Interviewer: The target is a tail assembly chaperone from Alphaproteobacteria, possibly one domain of it: MADRTFTITKDGDEIPVIYTDDVLSEFRENKVALVDAEIETLRDRLFDRDDPPADAPRGADTRLGIVGPLIMEALDEGKETVVAQCVLWLAARHPEITGLEIFFGQFRYVSTAGADGASSMVH

The starting binder is a nanobody: QVQLQESGGGSVQAGGSLRLSCVASGSIASIDQMDWYRQAPGKQRELVAGINGNGFKNYGDFVKGRFTISRDNAKNTVYLQMDSLKPEDTAVYYCAADEGILGVSGKRYWGHGTQVTVSS

Co-folded model of the target and the binder:
């Protein structure tokens, strides 16, 4: 049984978020749908007035545009527990995403070369 | 609704220890994140420590290893062990809980607070 790591890079500093397969399994069974609903509620509030940009990839999970900023905000506020829950959601819904790069108030998801090749968020 | 009840506050000499408790009751099924905050007279309320249902913890920078948060899920209770107390730790300590796993779209609940006074 091995630990898993999601790596956040912020201004050159690496911040590993470490979790076990057991923690991820419990999250999938008991929490992931609740987190889906929280993210979707926030997304719907933000997009009630506006649609996503026209150049967004078709079929892209618009929740990824919500979760990245949530992680950045939680890091700024020292709420590492919220960061961990967001990371578990990413691991559950987007296992190809293994990291997040944060630079100058912007972010980019990091994906495995074998898993995605193309699923990075537009910068 | 959710009720949060703090206990364990009191007066102690500098260098001493206190253990705070917060018991959650009511409609607690949606509560995962629980936090301790503090507020000294004339200052803004600040995060002391937080813990979620997965056991992830965080601490405010001023804690510097002096405080330990823990949780007993069977009792719906969160504890704050405060060691090496300093006069600047004097404040009202509040328990807080957020609806939802992330706490971004739900209501936040607060306890009534418990006074901690550290004498020099």
């Amino acid at each position: 049984m091995a630990d898993r790591t999601f790596t956040i890079t912020k201004d050159g500093d690496e911040i590993p978020v470490i979790y076990t397969d057991d923690v991820l399994s419990e999250f999938r069974e008991n929490k992931v749908a609740l987190v889906d609903a929280e993210i979707e509620t926030l997304r719907d509030r933000l997009f009630d007035r506006d649609d996503p940009p026209a150049d967004a990839p078709r079929g892209a999970d618009t929740r990824l545009g919500i979760v990245g900023p949530l992680i950045m905000e939680a890091l700024d506020e020292g709420k590492e527990t919220v960061v961990a829950q967001c990371v578990l959601w990413l691991a559950a819904r987007h296992p190809e995403i293994t990291g997040l790069e944060i630079f100058f108030g912007q972010f980019r998801y990091v994906s495995t070369a074998g898993a995605d090749g193309a699923s990075s968020m537009v910068h | 609704q959710v009720q949060l009840q703090e206990s364990g506050g009191g007066s102690v000499q500098a260098g001493g220890s206190l253990r705070l408790s917060c018991v959650a009751s009511g409609s607690i099924a949606s509560i995962d994140q629980m936090d301790w905050y503090r507020q000294a007279p004339g200052k803004q309320r600040e995060l002391v420590a937080g813990i979620n249902g997965n056991g992830f913890k965080n601490y405010g920078d001023f804690v510097k290893g002096r405080f330990t948060i823990s949780r007993d899920n069977a009792k719906n209770t969160v504890y704050l062990q405060m060691d090496s107390l300093k006069p600047e730790d004097t404040a009202v300590y509040y328990c807080a809980a957020d609806e939802g796993i992330l706490g971004v779209s739900g209501k936040r609940y607060w306890g009534h607070g418990t006074q901690v006074t550290v004498s020099s």

With residues numbered sequentially along each chain, where do they meet?

Designer: On a mostly helical surface. The binder's CDR1 and CDR2 loops gather around target Thr81 and Gln85, and its Asp32 forms a salt bridge with target Lys31. CDR3 lies against target Leu34, Val35 and Leu70, with backbone hydrogen bonds to Glu38. All the structures and outcomes here are computed predictions of the interface, not measurements.

Interviewer: What does Asn52→Phe do in the binder's CDR2?

Designer: It brings a large predicted loss. Asn52 rests against target Thr81 and hydrogen-bonds to its backbone. The variant cannot be placed reliably, so crowding by the ring is only a guess.

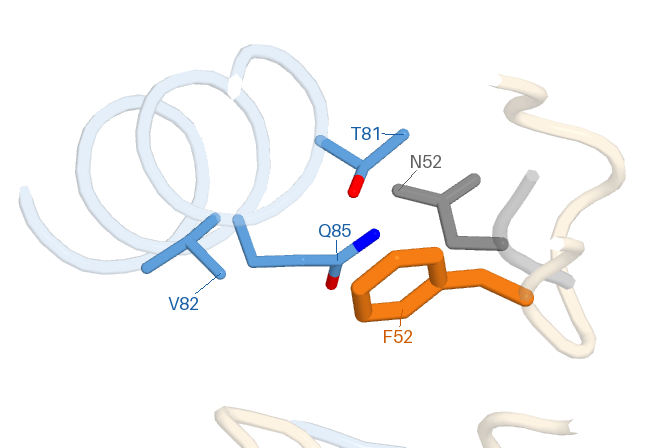
Asn52→Phe near Thr81, Val82 and Gln85, with the old side chain gray, the new one orange and target residues blue. The close-ups each come from a single predicted structure, whose polar contacts are dashed; the discussion ignores those that don't recur across predictions.

Interviewer: And Phe56→Leu, in the same loop?

Designer: That ranks lower. Phe56 covers target Thr81 and Ala84. Leucine may lack the broad, flat face for that job, though its placement is too uncertain to tell.

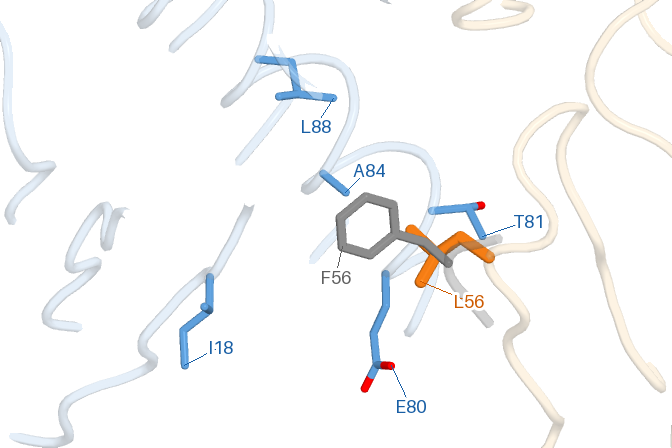
Phe56→Leu with target Thr81, Ala84 and Leu88.

Interviewer: How about Gly53→Pro?

Designer: It is predicted to weaken binding greatly. Gly53 only grazes target Lys31, and no dependable structure emerges with proline. Its ring restricts the backbone, so it may prevent a turn that glycine allows.

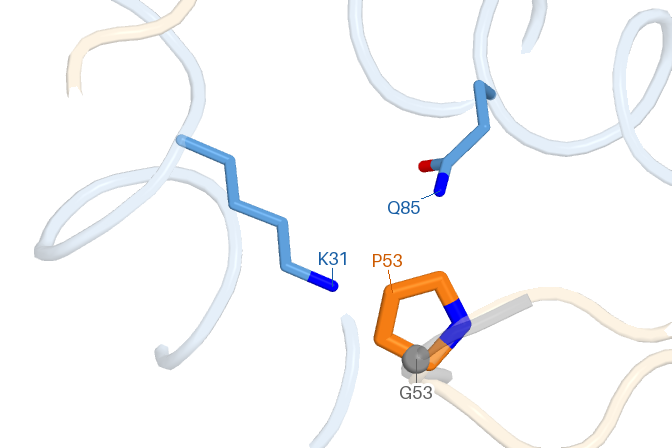
Gly53→Pro laid onto the earlier design's pose, beside target Lys31 and Gln85.

Interviewer: What happens with Asn52→Thr?

Designer: It ranks higher and becomes the baseline. Threonine gives up the hydrogen bond to target Thr81 but nestles against both Thr81 and Gln85. Binder Asn54 loses its bond to Lys31, while Phe56 leaves Thr81 and reaches Leu88. A compact side chain seems to let the loop settle better, even at the cost of hydrogen bonds.

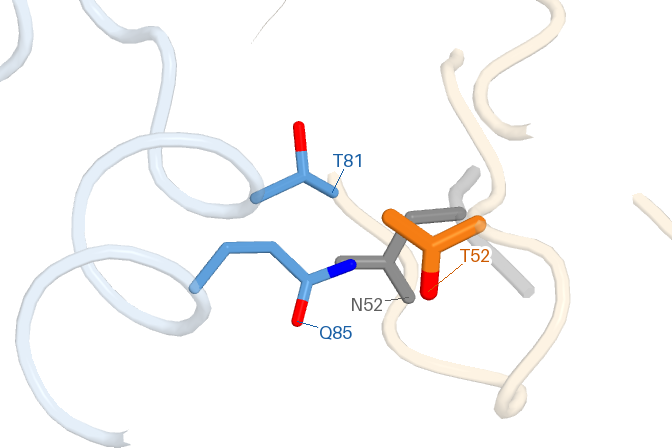
Asn52→Thr with target Thr81 and Gln85.

Interviewer: In CDR3, what about Ile101→Pro?

Designer: A predicted loss. Proline keeps isoleucine's contacts with target Lys31, Leu34 and Val35, but loses Gln85 and the backbone hydrogen bond to Glu38. It has no amide hydrogen to donate, which probably matters here. Binder Val104 picks up target Leu42, but that does not compensate.

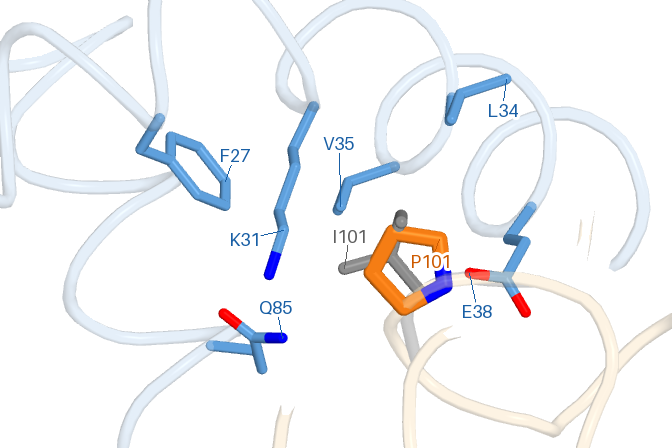
Ile101→Pro among target Lys31, Leu34, Val35, Glu38 and Gln85.

Interviewer: And Phe56→Ile?

Designer: The variant ranks lower. In this baseline, Phe56 spreads across target Val23, Ala84, Gln85 and Leu88, whereas isoleucine meets only Thr81. Being hydrophobic is apparently not enough without the ring's shape and reach.

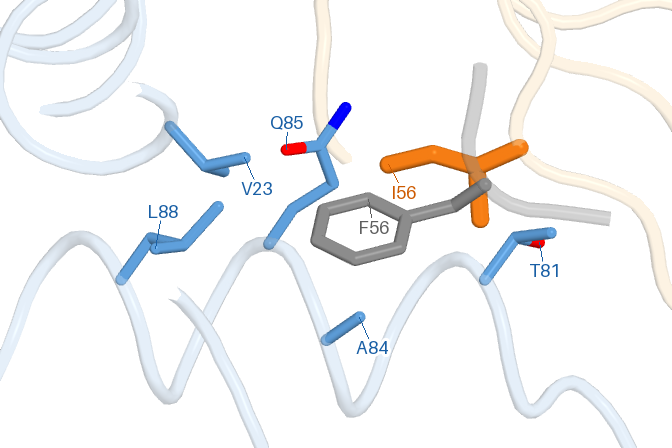
Phe56→Ile with target Val23, Thr81, Ala84, Gln85 and Leu88.

Interviewer: What does Ser105→Gly do in CDR3?

Designer: The ranking is about the same, so serine stays. It touches target Thr41 and makes a backbone hydrogen bond to Arg45, while glycine merely brushes Arg45. Those contacts seem to contribute little.

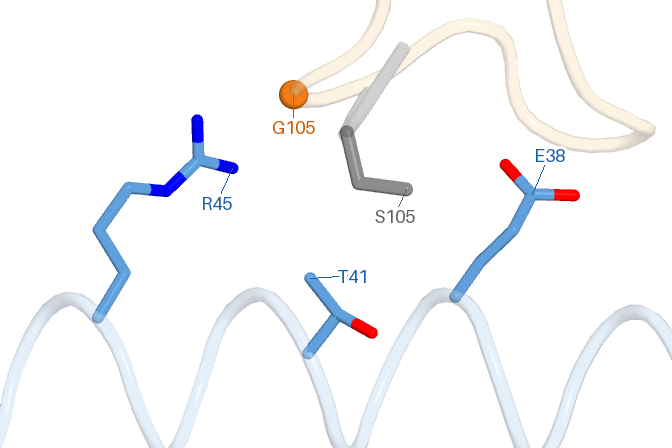
Ser105→Gly near target Thr41 and Arg45.

Interviewer: And Asn58→Ser in CDR2?

Designer: Predicted binding is essentially unchanged, and the baseline stands. Asn58 hydrogen-bonds to the backbone of target Gly78 and touches Glu80 and Thr81. The shorter serine keeps only Glu80, suggesting that the bond is dispensable.

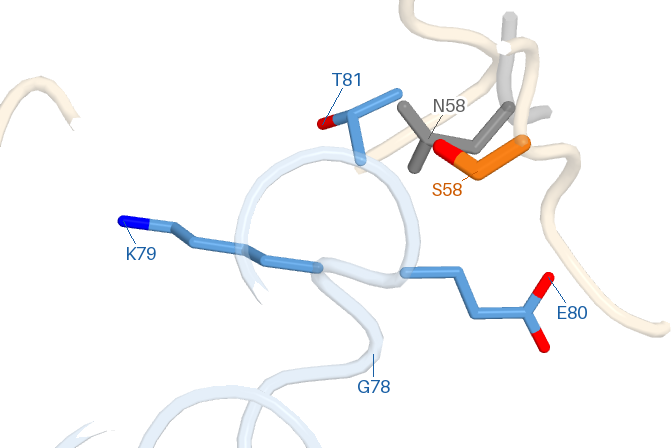
Asn58→Ser beside target Gly78, Glu80 and Thr81.

Interviewer: How does Leu102→Gln fare in CDR3?

Designer: It ranks far lower. Leu102 sits among target Val35, Glu38, Gln85 and Cys86, its backbone bonded to Glu38. The variant's position is unresolved, but burying a polar amide there could be costly, since it must shed water and find new partners.

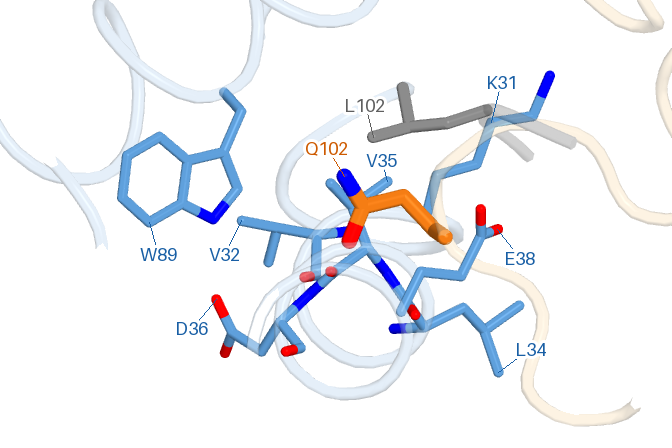
Leu102→Gln laid onto the earlier design's pose, near target Leu34, Val35 and Glu38.

Interviewer: What about Phe56→Tyr?

Designer: It is predicted to weaken binding. Tyrosine lies against target Glu80 and Thr81 instead of Val23, Ala84, Gln85 and Leu88. Its hydroxyl may fit poorly in that largely nonpolar patch. With leucine and isoleucine also falling short, the site appears to prefer a plain aromatic ring.

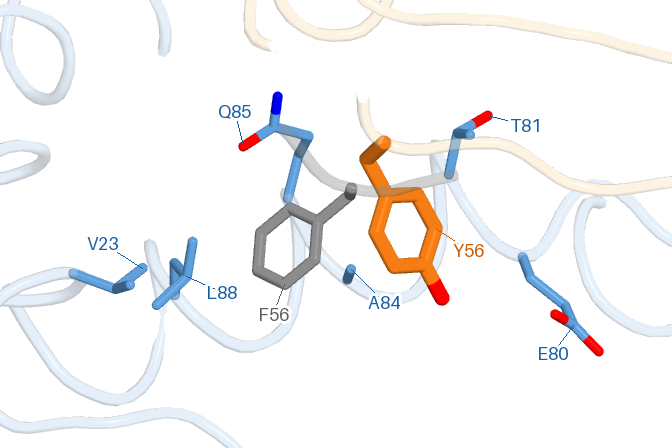
Phe56→Tyr with target Val23, Glu80, Thr81, Ala84 and Leu88.

Interviewer: And Leu102→Asn?

Designer: A large predicted loss, with no trustworthy structure to replace leucine's fit against target Val35 and Cys86. Asparagine is close to leucine in size, which points to polarity as the trouble.

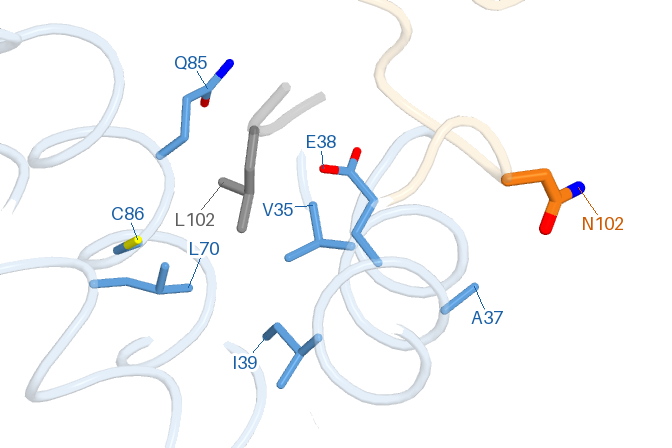
Leu102→Asn laid onto the earlier design's pose, near target Val35, Glu38, Gln85 and Cys86.

Interviewer: What of Leu102→Val?

Designer: It ranks lower, though less severely than the amides. Valine keeps the same target neighbours and the backbone bond to Glu38, and binder Val104 gains Leu42, so the contacts do not explain the drop. Perhaps the shorter side chain fills the space less fully.

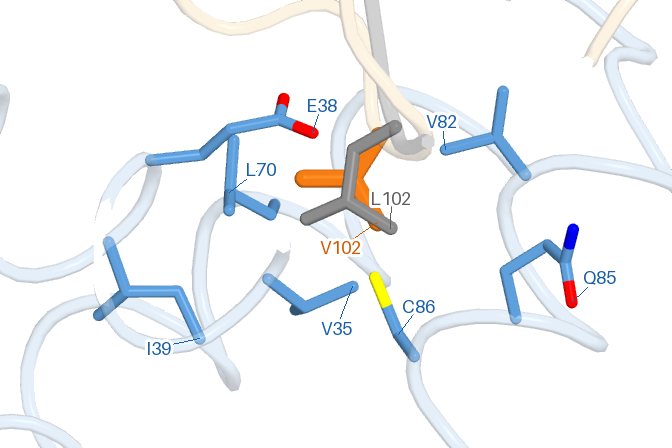
Leu102→Val among target Val35, Glu38, Gln85 and Cys86.

Interviewer: Further along CDR3, what does Val104→Leu do?

Designer: It gives a large predicted gain and becomes the baseline, alongside Thr52. Val104 touches only target Leu70. Leucine keeps that contact, leans on Glu38 and adds a backbone hydrogen bond to it. Binder Gln33 and Phe56 also close against target Thr81. The longer side chain probably seats CDR3 more snugly, with effects across the interface.

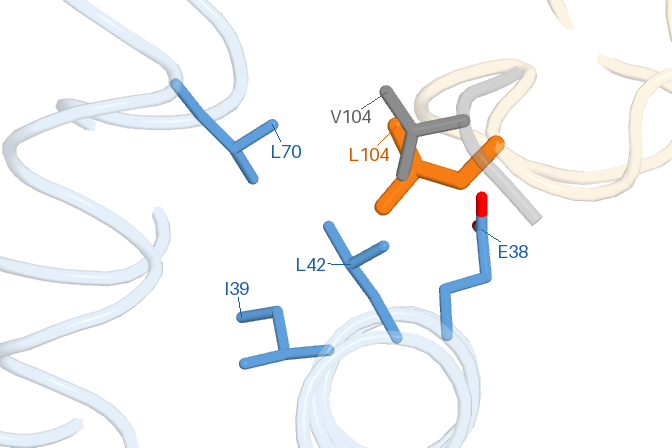
Val104→Leu with target Glu38, Ile39, Leu42 and Leu70.

Interviewer: How about Asn54→Gly in CDR2?

Designer: That variant ranks lower. Asn54 hydrogen-bonds to target Gln85, whereas glycine only skims Val23 and Lys31. Binder Phe56 also trades Thr81 for Tyr19. The lost bond may have helped hold the loop in place.

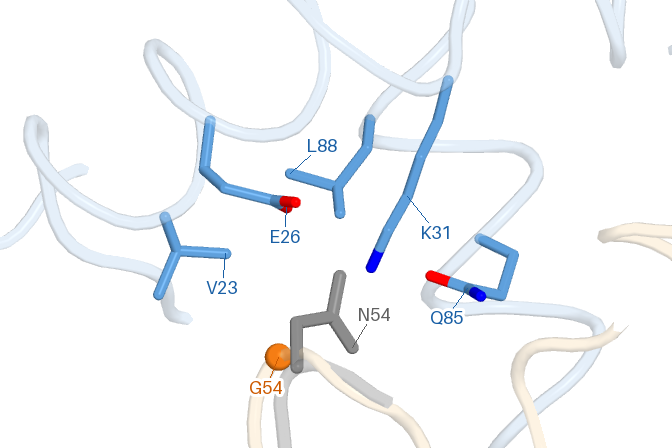
Asn54→Gly near target Val23, Lys31 and Gln85.

Interviewer: What does Ile101→Pro do with Leu104 present?

Designer: Here it is predicted to weaken binding sharply. Proline again loses target Gln85 and the backbone bond to Glu38, and now binder Phe56 slips off Thr81 too. The repeat supports the idea that this position needs an ordinary backbone amide.

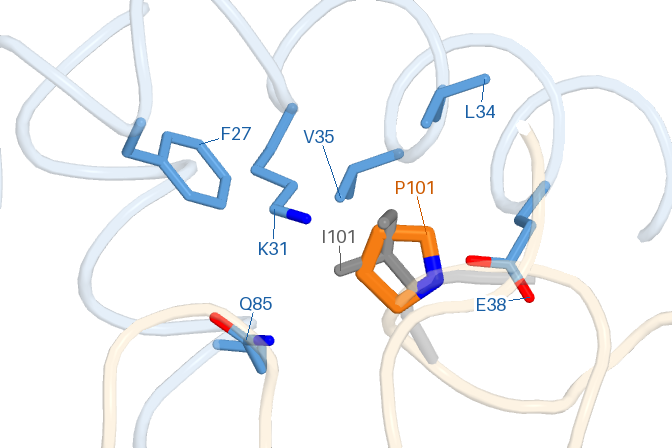
Ile101→Pro in the Leu104 design, with target Lys31, Val35, Glu38 and Gln85.

Interviewer: In CDR1, what about Gln33→Phe?

Designer: It ranks far lower. Gln33 lies against target Thr81 and hydrogen-bonds to it. Phenylalanine cannot make that bond and hardly meets Thr81 or Val82, so it seems to offer little in exchange.

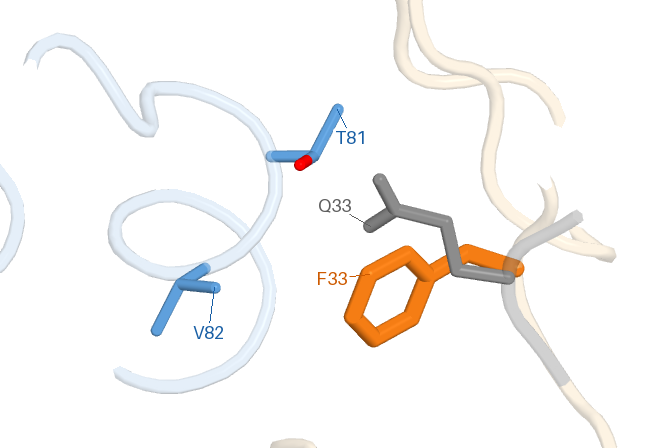
Gln33→Phe beside target Thr81 and Val82.

Interviewer: And Gln33→Glu?

Designer: It ranks about level, so glutamine stays. Glutamate has nearly the same shape and keeps both the contact and the hydrogen bond with target Thr81. That fit appears to matter more than charge.

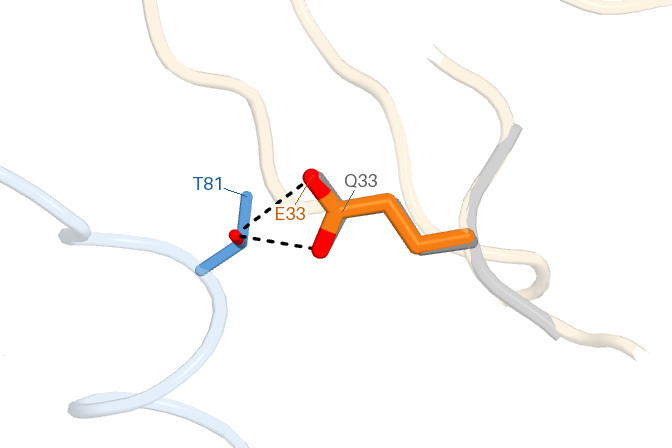
Gln33→Glu with target Thr81.

Interviewer: Which design comes out best overall?

Designer: The one carrying Asn52→Thr and Val104→Leu, which ranks far above the start and has a confidently predicted interface: QVQLQESGGGSVQAGGSLRLSCVASGSIASIDQMDWYRQAPGKQRELVAGITGNGFKNYGDFVKGRFTISRDNAKNTVYLQMDSLKPEDTAVYYCAADEGILGLSGKRYWGHGTQVTVSS

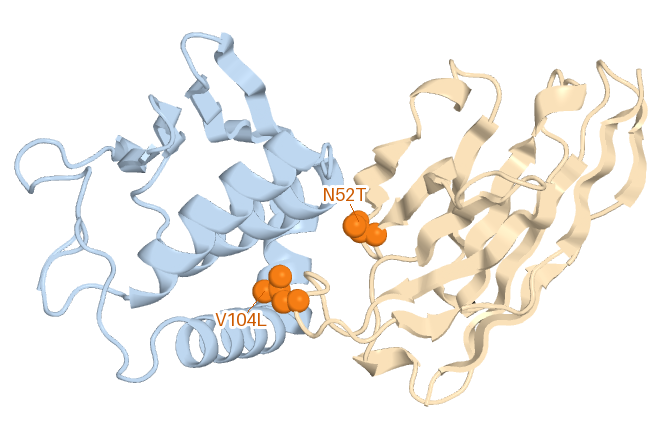
The final complex, target pale blue and binder pale orange, with the changed side chains, Thr52 and Leu104, as orange spheres.

Interviewer: So what does this target want from a binder?

Designer: The predictions favor a hydrophobic CDR3, with Ile101 against target Leu34 and Val35, Leu102 against Val35 and Cys86, and Leu104 against Leu70, while the loop's backbone hydrogen-bonds to Glu38. In CDR2 they favor compact threonine at 52, glycine at 53, Asn54 bonding to target Gln85, and phenylalanine at 56 over Ala84 and Leu88. Binder position 33 suits glutamine or glutamate, which can bond to target Thr81. Binder Asp32 retains its salt bridge to Lys31, though no variant tests it, and positions 58 and 105 tolerate the smaller residues tried.

The predictions argue against proline at 53 or 101, phenylalanine at 33 or 52, glycine at 54, aliphatic side chains or tyrosine at 56, and anything polar or shorter in place of Leu102.